# Minibinder design against a GAF domain-containing protein

The target is a GAF domain-containing protein.

Target sequence: MMEHGQHGDFDRLHDMIAGSEDLKGVLDGVAGFAARALSRSTGERIECAVTLRRRRRSATIAGSSDDAVLLDRIEQALGEGPCVEALKVGHSVVLSDASADPCWPRYSESLLQAGCRSAMGVPLTLGDQAGAVLNFLAPVTGAFTRDAIADAEAFADMASRILRLAIRIAGADQLAEVYRRGKTPR

Starting binder sequence: MLKGLVFHVKSKEIALEVYEELKESKEKYGSQFMILPVEGDEFEVFVMADKEIAEDEEKKIKEIIKKQ

Backbone model:
Amino acid sequence: MMEHGQHGDFDRLHDMIAGSEDLKGVLDGVAGFAARALSRSTGERIECAVTLRRRRRSATIAGSSDDAVLLDRIEQALGEGPCVEALKVGHSVVLSDASADPCWPRYSESLLQAGCRSAMGVPLTLGDQAGAVLNFLAPVTGAFTRDAIADAEAFADMASRILRLAIRIAGADQLAEVYRRGKTPR
Amino acid sequence: MLKGLVFHVKSKEIALEVYEELKESKEKYGSQFMILPVEGDEFEVFVMADKEIAEDEEKKIKEIIKKQ
């Protein structure tokens, strides 16, 4: 009798922290984890990206898809949007309808061009010298109901712990490498 | 409604038992999990699932951890 079912996720995850490529995989894993959890709870195809802010710099460090990374980078470059605002105010910020949003017209236009109609920024607590935000993106208006926000915030508490642990294990040099790659998309 | 769980596991043998339980939960219910190695050949286990599923998994995982 063969017992072959145990090696995949466990062995890959164990190895993922050991090197610099493994840190990016963990960070993308957090974004994918968030996207899958929210997609399941909302019934919509939710995507997620992660922005890290350290000192005076922000960069997209992870995403559940290339589109999520791109939209997050556009938001940071424009300097407007729910994630930019969430970092400032320290709580979740929802953009309910990109076609009717008076607050962030340039970002909303970018969302619509990518097939997204709503977005939400959820800030993470990483400690004294760093901040992060989860950027959730949805293809329909009003995806981020009160229940969806609560689910995202429950995940954010867990994601904060995962990211703090990953940064502690990987060290500053490996984080800087991930951060540098996130700022230079070419 | 989703619920998050975090566990600290002190041996690879127990981590593998927890992994098998969580793999089954993922297949049956769509639960999500991540297991990260930490210092001393120990592990942190992170689980996100629907609240009722998470509460059931918490009981099962606590029993597995108590075997040590």

All structures and effects described here come from a prediction model, and no binding was measured.

## 1. Met1Gly

Binder Met1 sits in the N-terminal loop, against target Asp147. The Met1Gly variant is predicted to keep about the same affinity. Glycine only grazes target Asp151, which suggests that the methionine contributes little. The starting binder remains the working design.

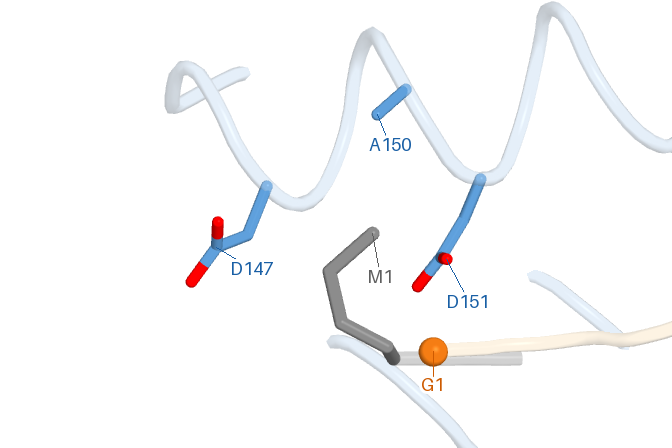
Met1Gly near target Asp147, Ala150 and Asp151, with the old side chain in gray, the new one in orange and target residues in blue. Only one of the repeated predictions is pictured each time, with dashes for its possible hydrogen bonds; the text goes by what most predictions agree on, which may be fewer bonds.

## 2. Phe46Trp

Binder Phe46, on strand 3, rests against target Met158, Arg161, Ile162 and Leu165. Phe46Trp is expected to lower affinity for the target. The candidate cannot be placed reliably and is dropped. The double ring may be too bulky for this largely hydrophobic site.

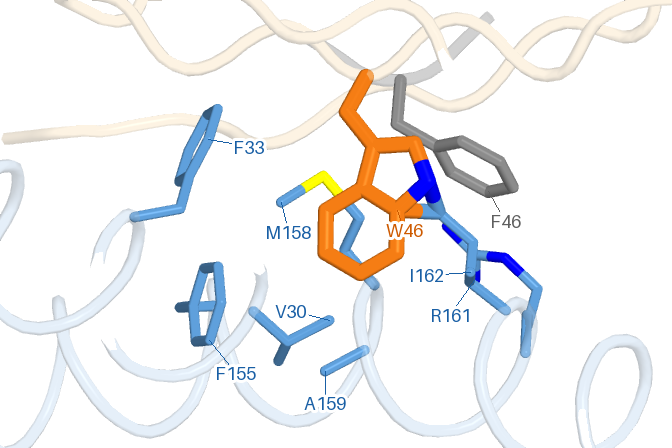
Phe46Trp with target Phe33, Met158, Arg161 and Ile162.

## 3. Met1Gly, Tyr19Phe and Lys26Gln

Binder Met1 touches target Asp147, while Tyr19 and Lys26, on helix 1, make no lasting target contact. Together the mutations greatly strengthen predicted binding, and this candidate becomes the working design.

Phe19 now meets target Met16, and binder Phe43 gains contact with target Ile17. Gly1 skims target Asp151, and Gln26 still has no steady partner. Removing the tyrosine hydroxyl may suit the nonpolar surface around Met16. Met1Gly made little difference alone, but neither helix mutation is isolated, so the credit stays with the combination.

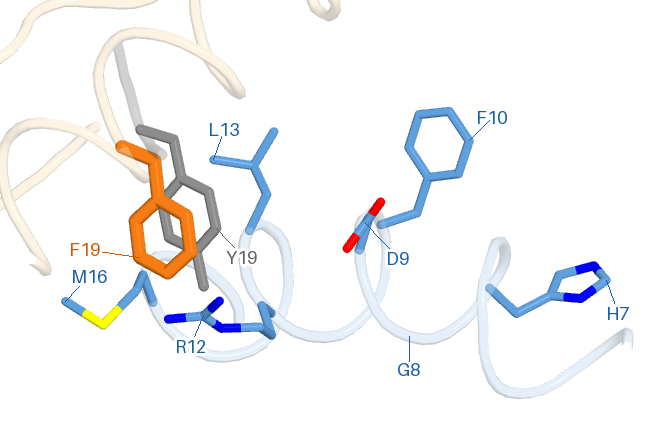
Tyr19Phe with target Asp9, Arg12, Leu13 and Met16.

## 4. Gly4Phe, Pro37Trp and Val38Ile

Binder Gly4, on strand 1, brushes target Met158. On strand 2, Pro37 contacts target Ile17 and Val38 contacts target Leu165. This variant is predicted to lose much of its affinity and is discarded. Its position on the target is uncertain. All the replacements add bulk, so crowding is plausible, though no single one can be blamed.

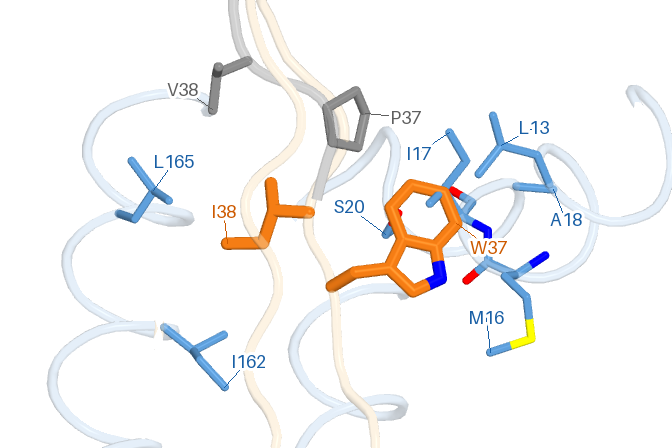
Pro37Trp and Val38Ile overlaid on the earlier design's pose, near target Ile17, Ser20 and Leu165.

## 5. Leu36Ala, Phe46Leu and Val47Glu

Binder Leu36, on strand 2, touches target Val26 and Leu165. Phe46 now lies against target Phe33, Met158, Arg161 and Ile162, and Val47 lightly touches target Phe33 and Met158. The mutations are expected to lower affinity sharply and are not kept. No dependable binding arrangement emerges. Smaller hydrophobic side chains, a new charge beside a nonpolar surface, or both could be responsible.

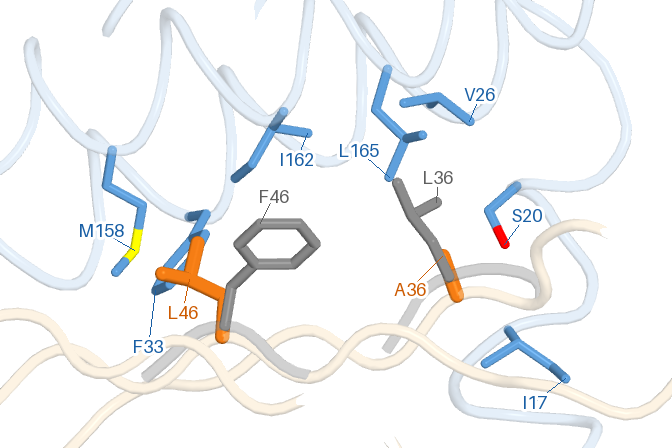
Phe46Leu and Leu36Ala overlaid on the earlier design's pose, near target Val26, Phe33, Met158, Ile162 and Leu165.

## 6. Pro37Ser

Binder Pro37 lies against target Ile17. Pro37Ser greatly weakens modelled binding, so proline stays. The candidate has no reliable placement. Serine probably offers Ile17 a poorer partner than the nonpolar ring, and it also removes proline's restraint on the backbone.

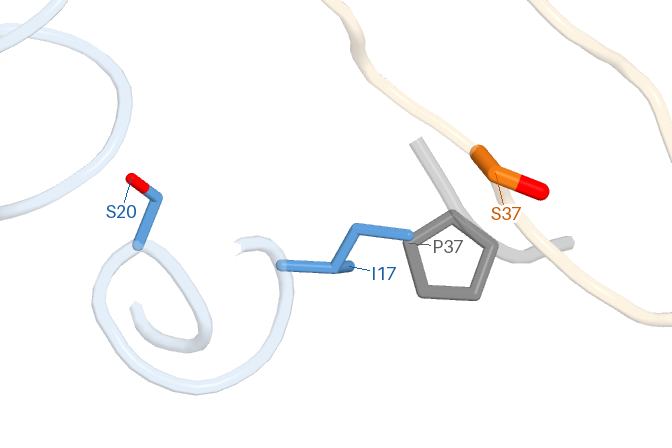
Pro37Ser with target Ile17 and Ser20.

## 7. Phe46Lys

The ring of binder Phe46 contacts target Phe33, Met158, Arg161 and Ile162. The Phe46Lys variant suffers a large loss of predicted affinity and is set aside. Where it would sit is unclear. Lysine likely fits badly because it brings a positive charge among hydrophobic residues and close to Arg161.

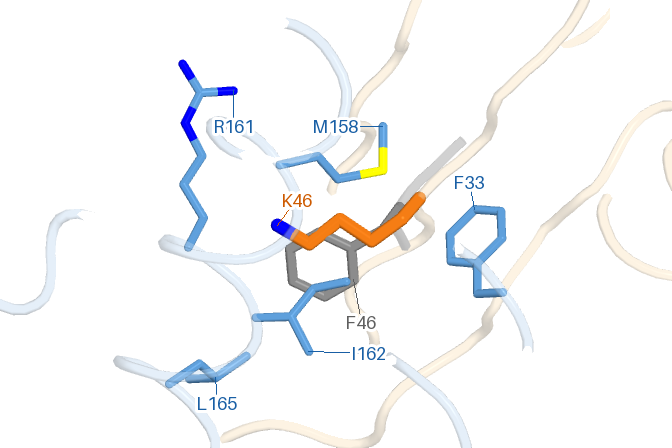
Phe46Lys with target Phe33, Met158, Arg161, Ile162 and Leu165.

## 8. Leu2Phe, Leu16Phe and Met48Gln

Binder Leu2, on strand 1, touches target Ala37 and Asp151, with a backbone hydrogen bond to the latter. Leu16, on helix 1, touches target Asp9. Met48, on strand 3, sits among target Phe33, Ala154, Phe155 and Met158.

These mutations are expected to cut affinity severely, and the working design stands. The model cannot settle on a bound structure. A polar amide may be unsuited to the hydrophobic surroundings of Met48, but either added ring could also interfere.

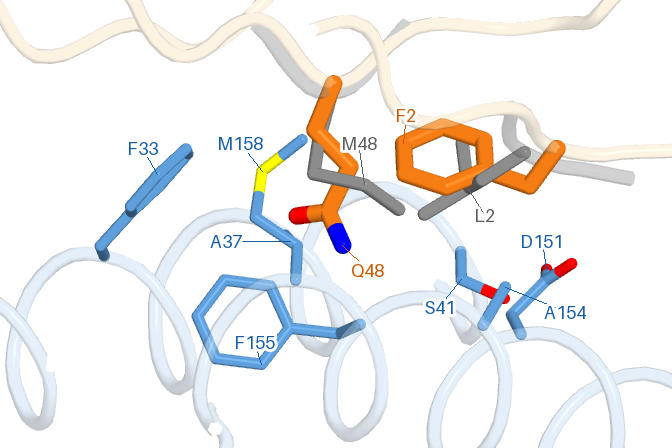
Met48Gln and Leu2Phe overlaid on the earlier design's pose, near target Phe33, Ala37, Asp151, Phe155 and Met158.

## 9. Leu16Thr

Binder Leu16 reaches from helix 1 to target Asp9. Leu16Thr makes computed binding much weaker and is not adopted. Threonine keeps no steady target contact. It is shorter, more polar and less favorable in a helix, so it may cost both reach and helix stability.

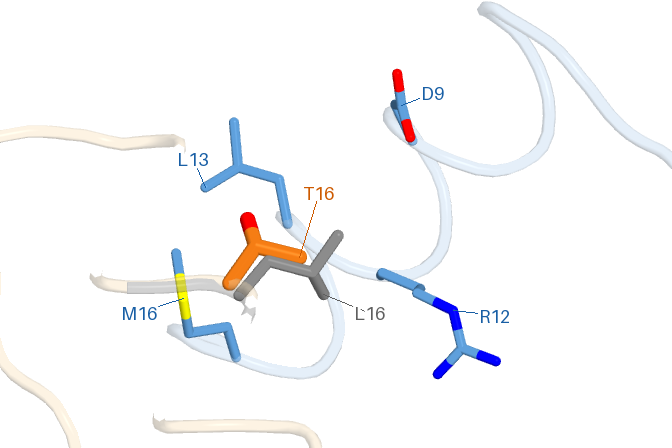
Leu16Thr with target Asp9, Arg12, Leu13 and Met16.

## 10. Phe46Glu

Binder Phe46 lies next to target Arg161 as well as the nonpolar Phe33, Met158 and Ile162. The Phe46Glu variant is predicted to lose a great deal of affinity and is dropped. It finds no trustworthy placement. Glutamate could in principle pair with Arg161, but the site appears to need a hydrophobic ring more than a charge of either sign.

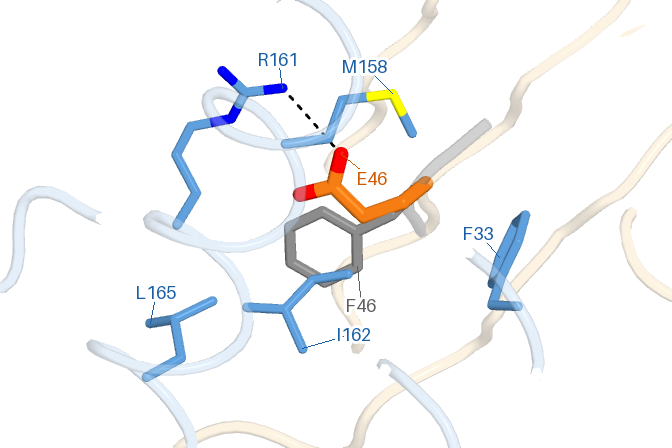
Phe46Glu with target Phe33, Met158, Arg161, Ile162 and Leu165.

## 11. Met34Leu

Binder Met34, on strand 2, contacts target Val26, Gly29, Val30, Phe33 and Ile162. Met34Leu is expected to lower affinity, so methionine is retained. Leucine still meets Phe33 and Ile162 but loses Val26, Gly29 and Val30. Its branched side chain probably cannot follow this surface as the longer, flexible methionine does.

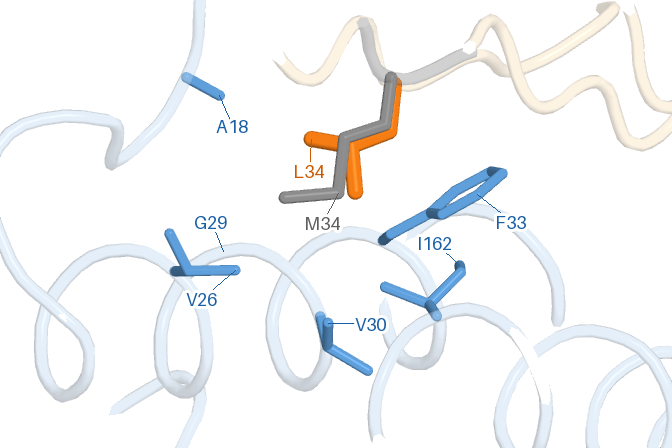
Met34Leu with target Val26, Gly29, Val30, Phe33 and Ile162.

## 12. Met34Arg

Binder Met34 covers the nonpolar patch around target Val30 and Phe33. Met34Arg drastically weakens predicted binding and is not carried forward. The bound arrangement is uncertain. Arginine is long and flexible, but its charge would likely be costly to bury here.

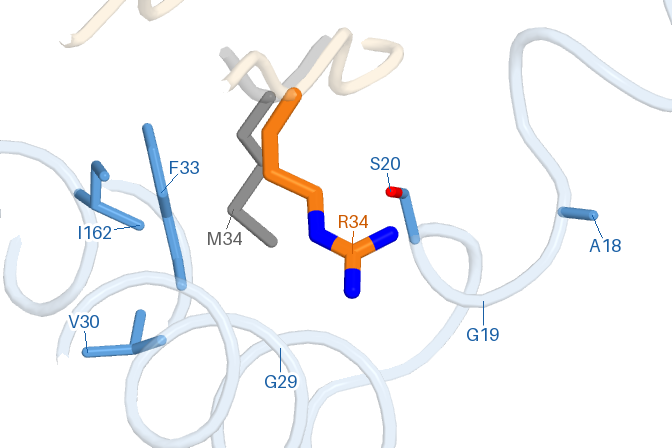
Met34Arg with target Gly29, Val30, Phe33 and Ile162.

## 13. Val47Ile

Binder Val47, on strand 3, makes only glancing contact with target Phe33 and Met158. The Val47Ile variant roughly keeps its modelled affinity, and the working design is unchanged. Isoleucine makes the same light contacts, so its extra carbon seems to add little to the interface.

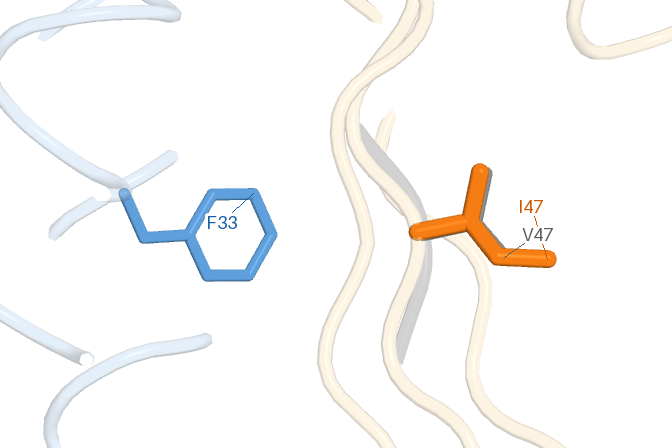
Val47Ile with target Phe33.

## 14. Gln32Thr

Binder Gln32, on strand 2, touches target Phe33 and Arg36 and forms a hydrogen bond with Arg36. Gln32Thr is expected to reduce affinity, so glutamine stays. Threonine touches both residues but loses the hydrogen bond, probably because it is too short. Target Arg161 also loses its salt bridge with binder Glu44 and its contact with binder Phe46, suggesting a wider shift.

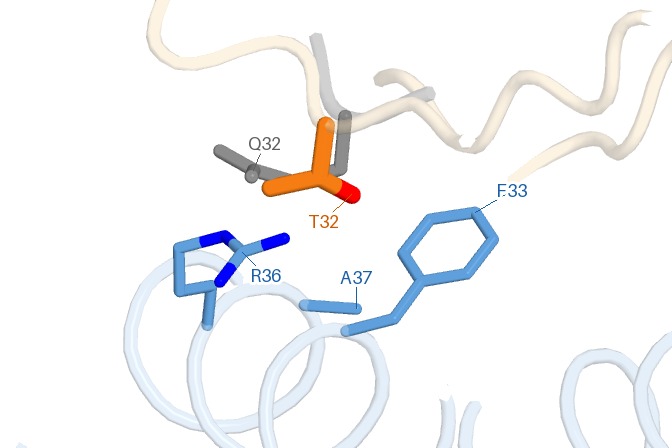
Gln32Thr with target Phe33, Arg36 and Ala37.

## 15. Leu5Met, Glu44Ile and Asp50Arg

Binder Leu5, on strand 1, grazes target Met158. On strand 3, Glu44 touches target Leu165 and forms a salt bridge with target Arg161, while Asp50 forms one with target Arg40. The mutations greatly weaken predicted binding and are discarded. The candidate cannot be positioned with confidence. Losing these acidic partners and placing arginine near Arg40 is a likely cause, although the individual effects are unresolved.

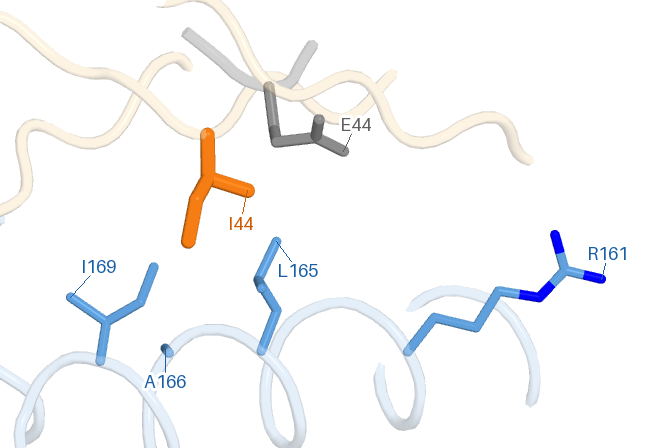
Glu44Ile with target Arg161, Leu165 and Ile169.

## 16. Phe46Tyr

Binder Phe46 nestles against target Phe33, Met158, Arg161 and Ile162. The Phe46Tyr variant gains greatly in predicted affinity and becomes the working design.

Tyrosine keeps the contacts with Phe33, Met158 and Ile162, but not Arg161. The binder's own Phe33 gains a backbone hydrogen bond to target Arg36, while binder Met34 loses contact with target Val26. A single aromatic ring appears to fit this site, but the contacts do not explain why the hydroxyl helps so much.

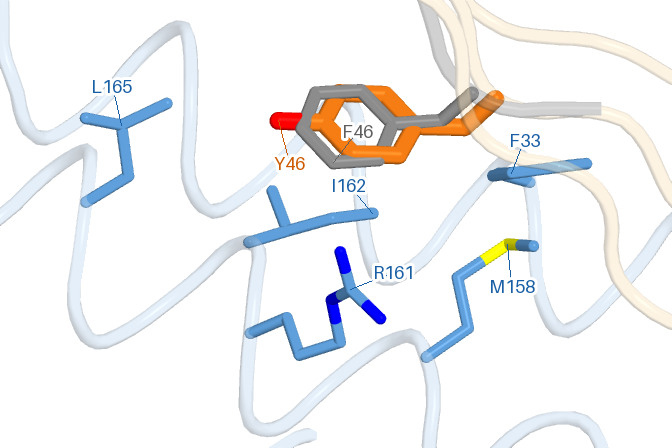
Phe46Tyr with target Phe33, Met158, Arg161, Ile162 and Leu165.

## What the predictions favor

The best design carries Met1Gly, Tyr19Phe, Lys26Gln and Phe46Tyr. It is predicted to bind far better than the starting binder, with a confidently modelled interface.

Final binder sequence: GLKGLVFHVKSKEIALEVFEELKESQEKYGSQFMILPVEGDEFEVYVMADKEIAEDEEKKIKEIIKKQ

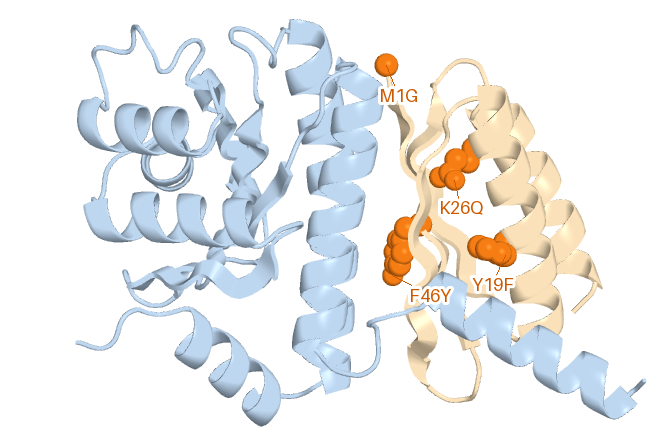
The final complex, with the target in pale blue, the binder in pale orange and side chains that differ from the start as orange spheres.

The predictions favor a binder whose strands cover the hydrophobic helical surface around target Phe33, Met158 and Ile162. Binder position 46 does best with tyrosine, followed by phenylalanine, and position 34 prefers a flexible, nonpolar methionine. Met48 extends this cover to target Phe155, though it is never changed alone.

A neighboring patch, around target Leu13, Met16 and Ile17, is met by binder Leu16, Phe19, Pro37 and Phe43. Leucine at 16 and proline at 37 are worth keeping, while Phe19 is supported only as part of a combination.

At the polar edge, the models favor Gln32 for its hydrogen bond to target Arg36. Asp50 pairs with target Arg40, although its contribution is not isolated, and the Glu44 salt bridge is absent from the final model. Binder positions 1 and 47 tolerate glycine and isoleucine, respectively.

The changes predicted to be worth avoiding are a charge or tryptophan at binder position 46, leucine or arginine at 34, and short polar replacements at 16, 32 and 37.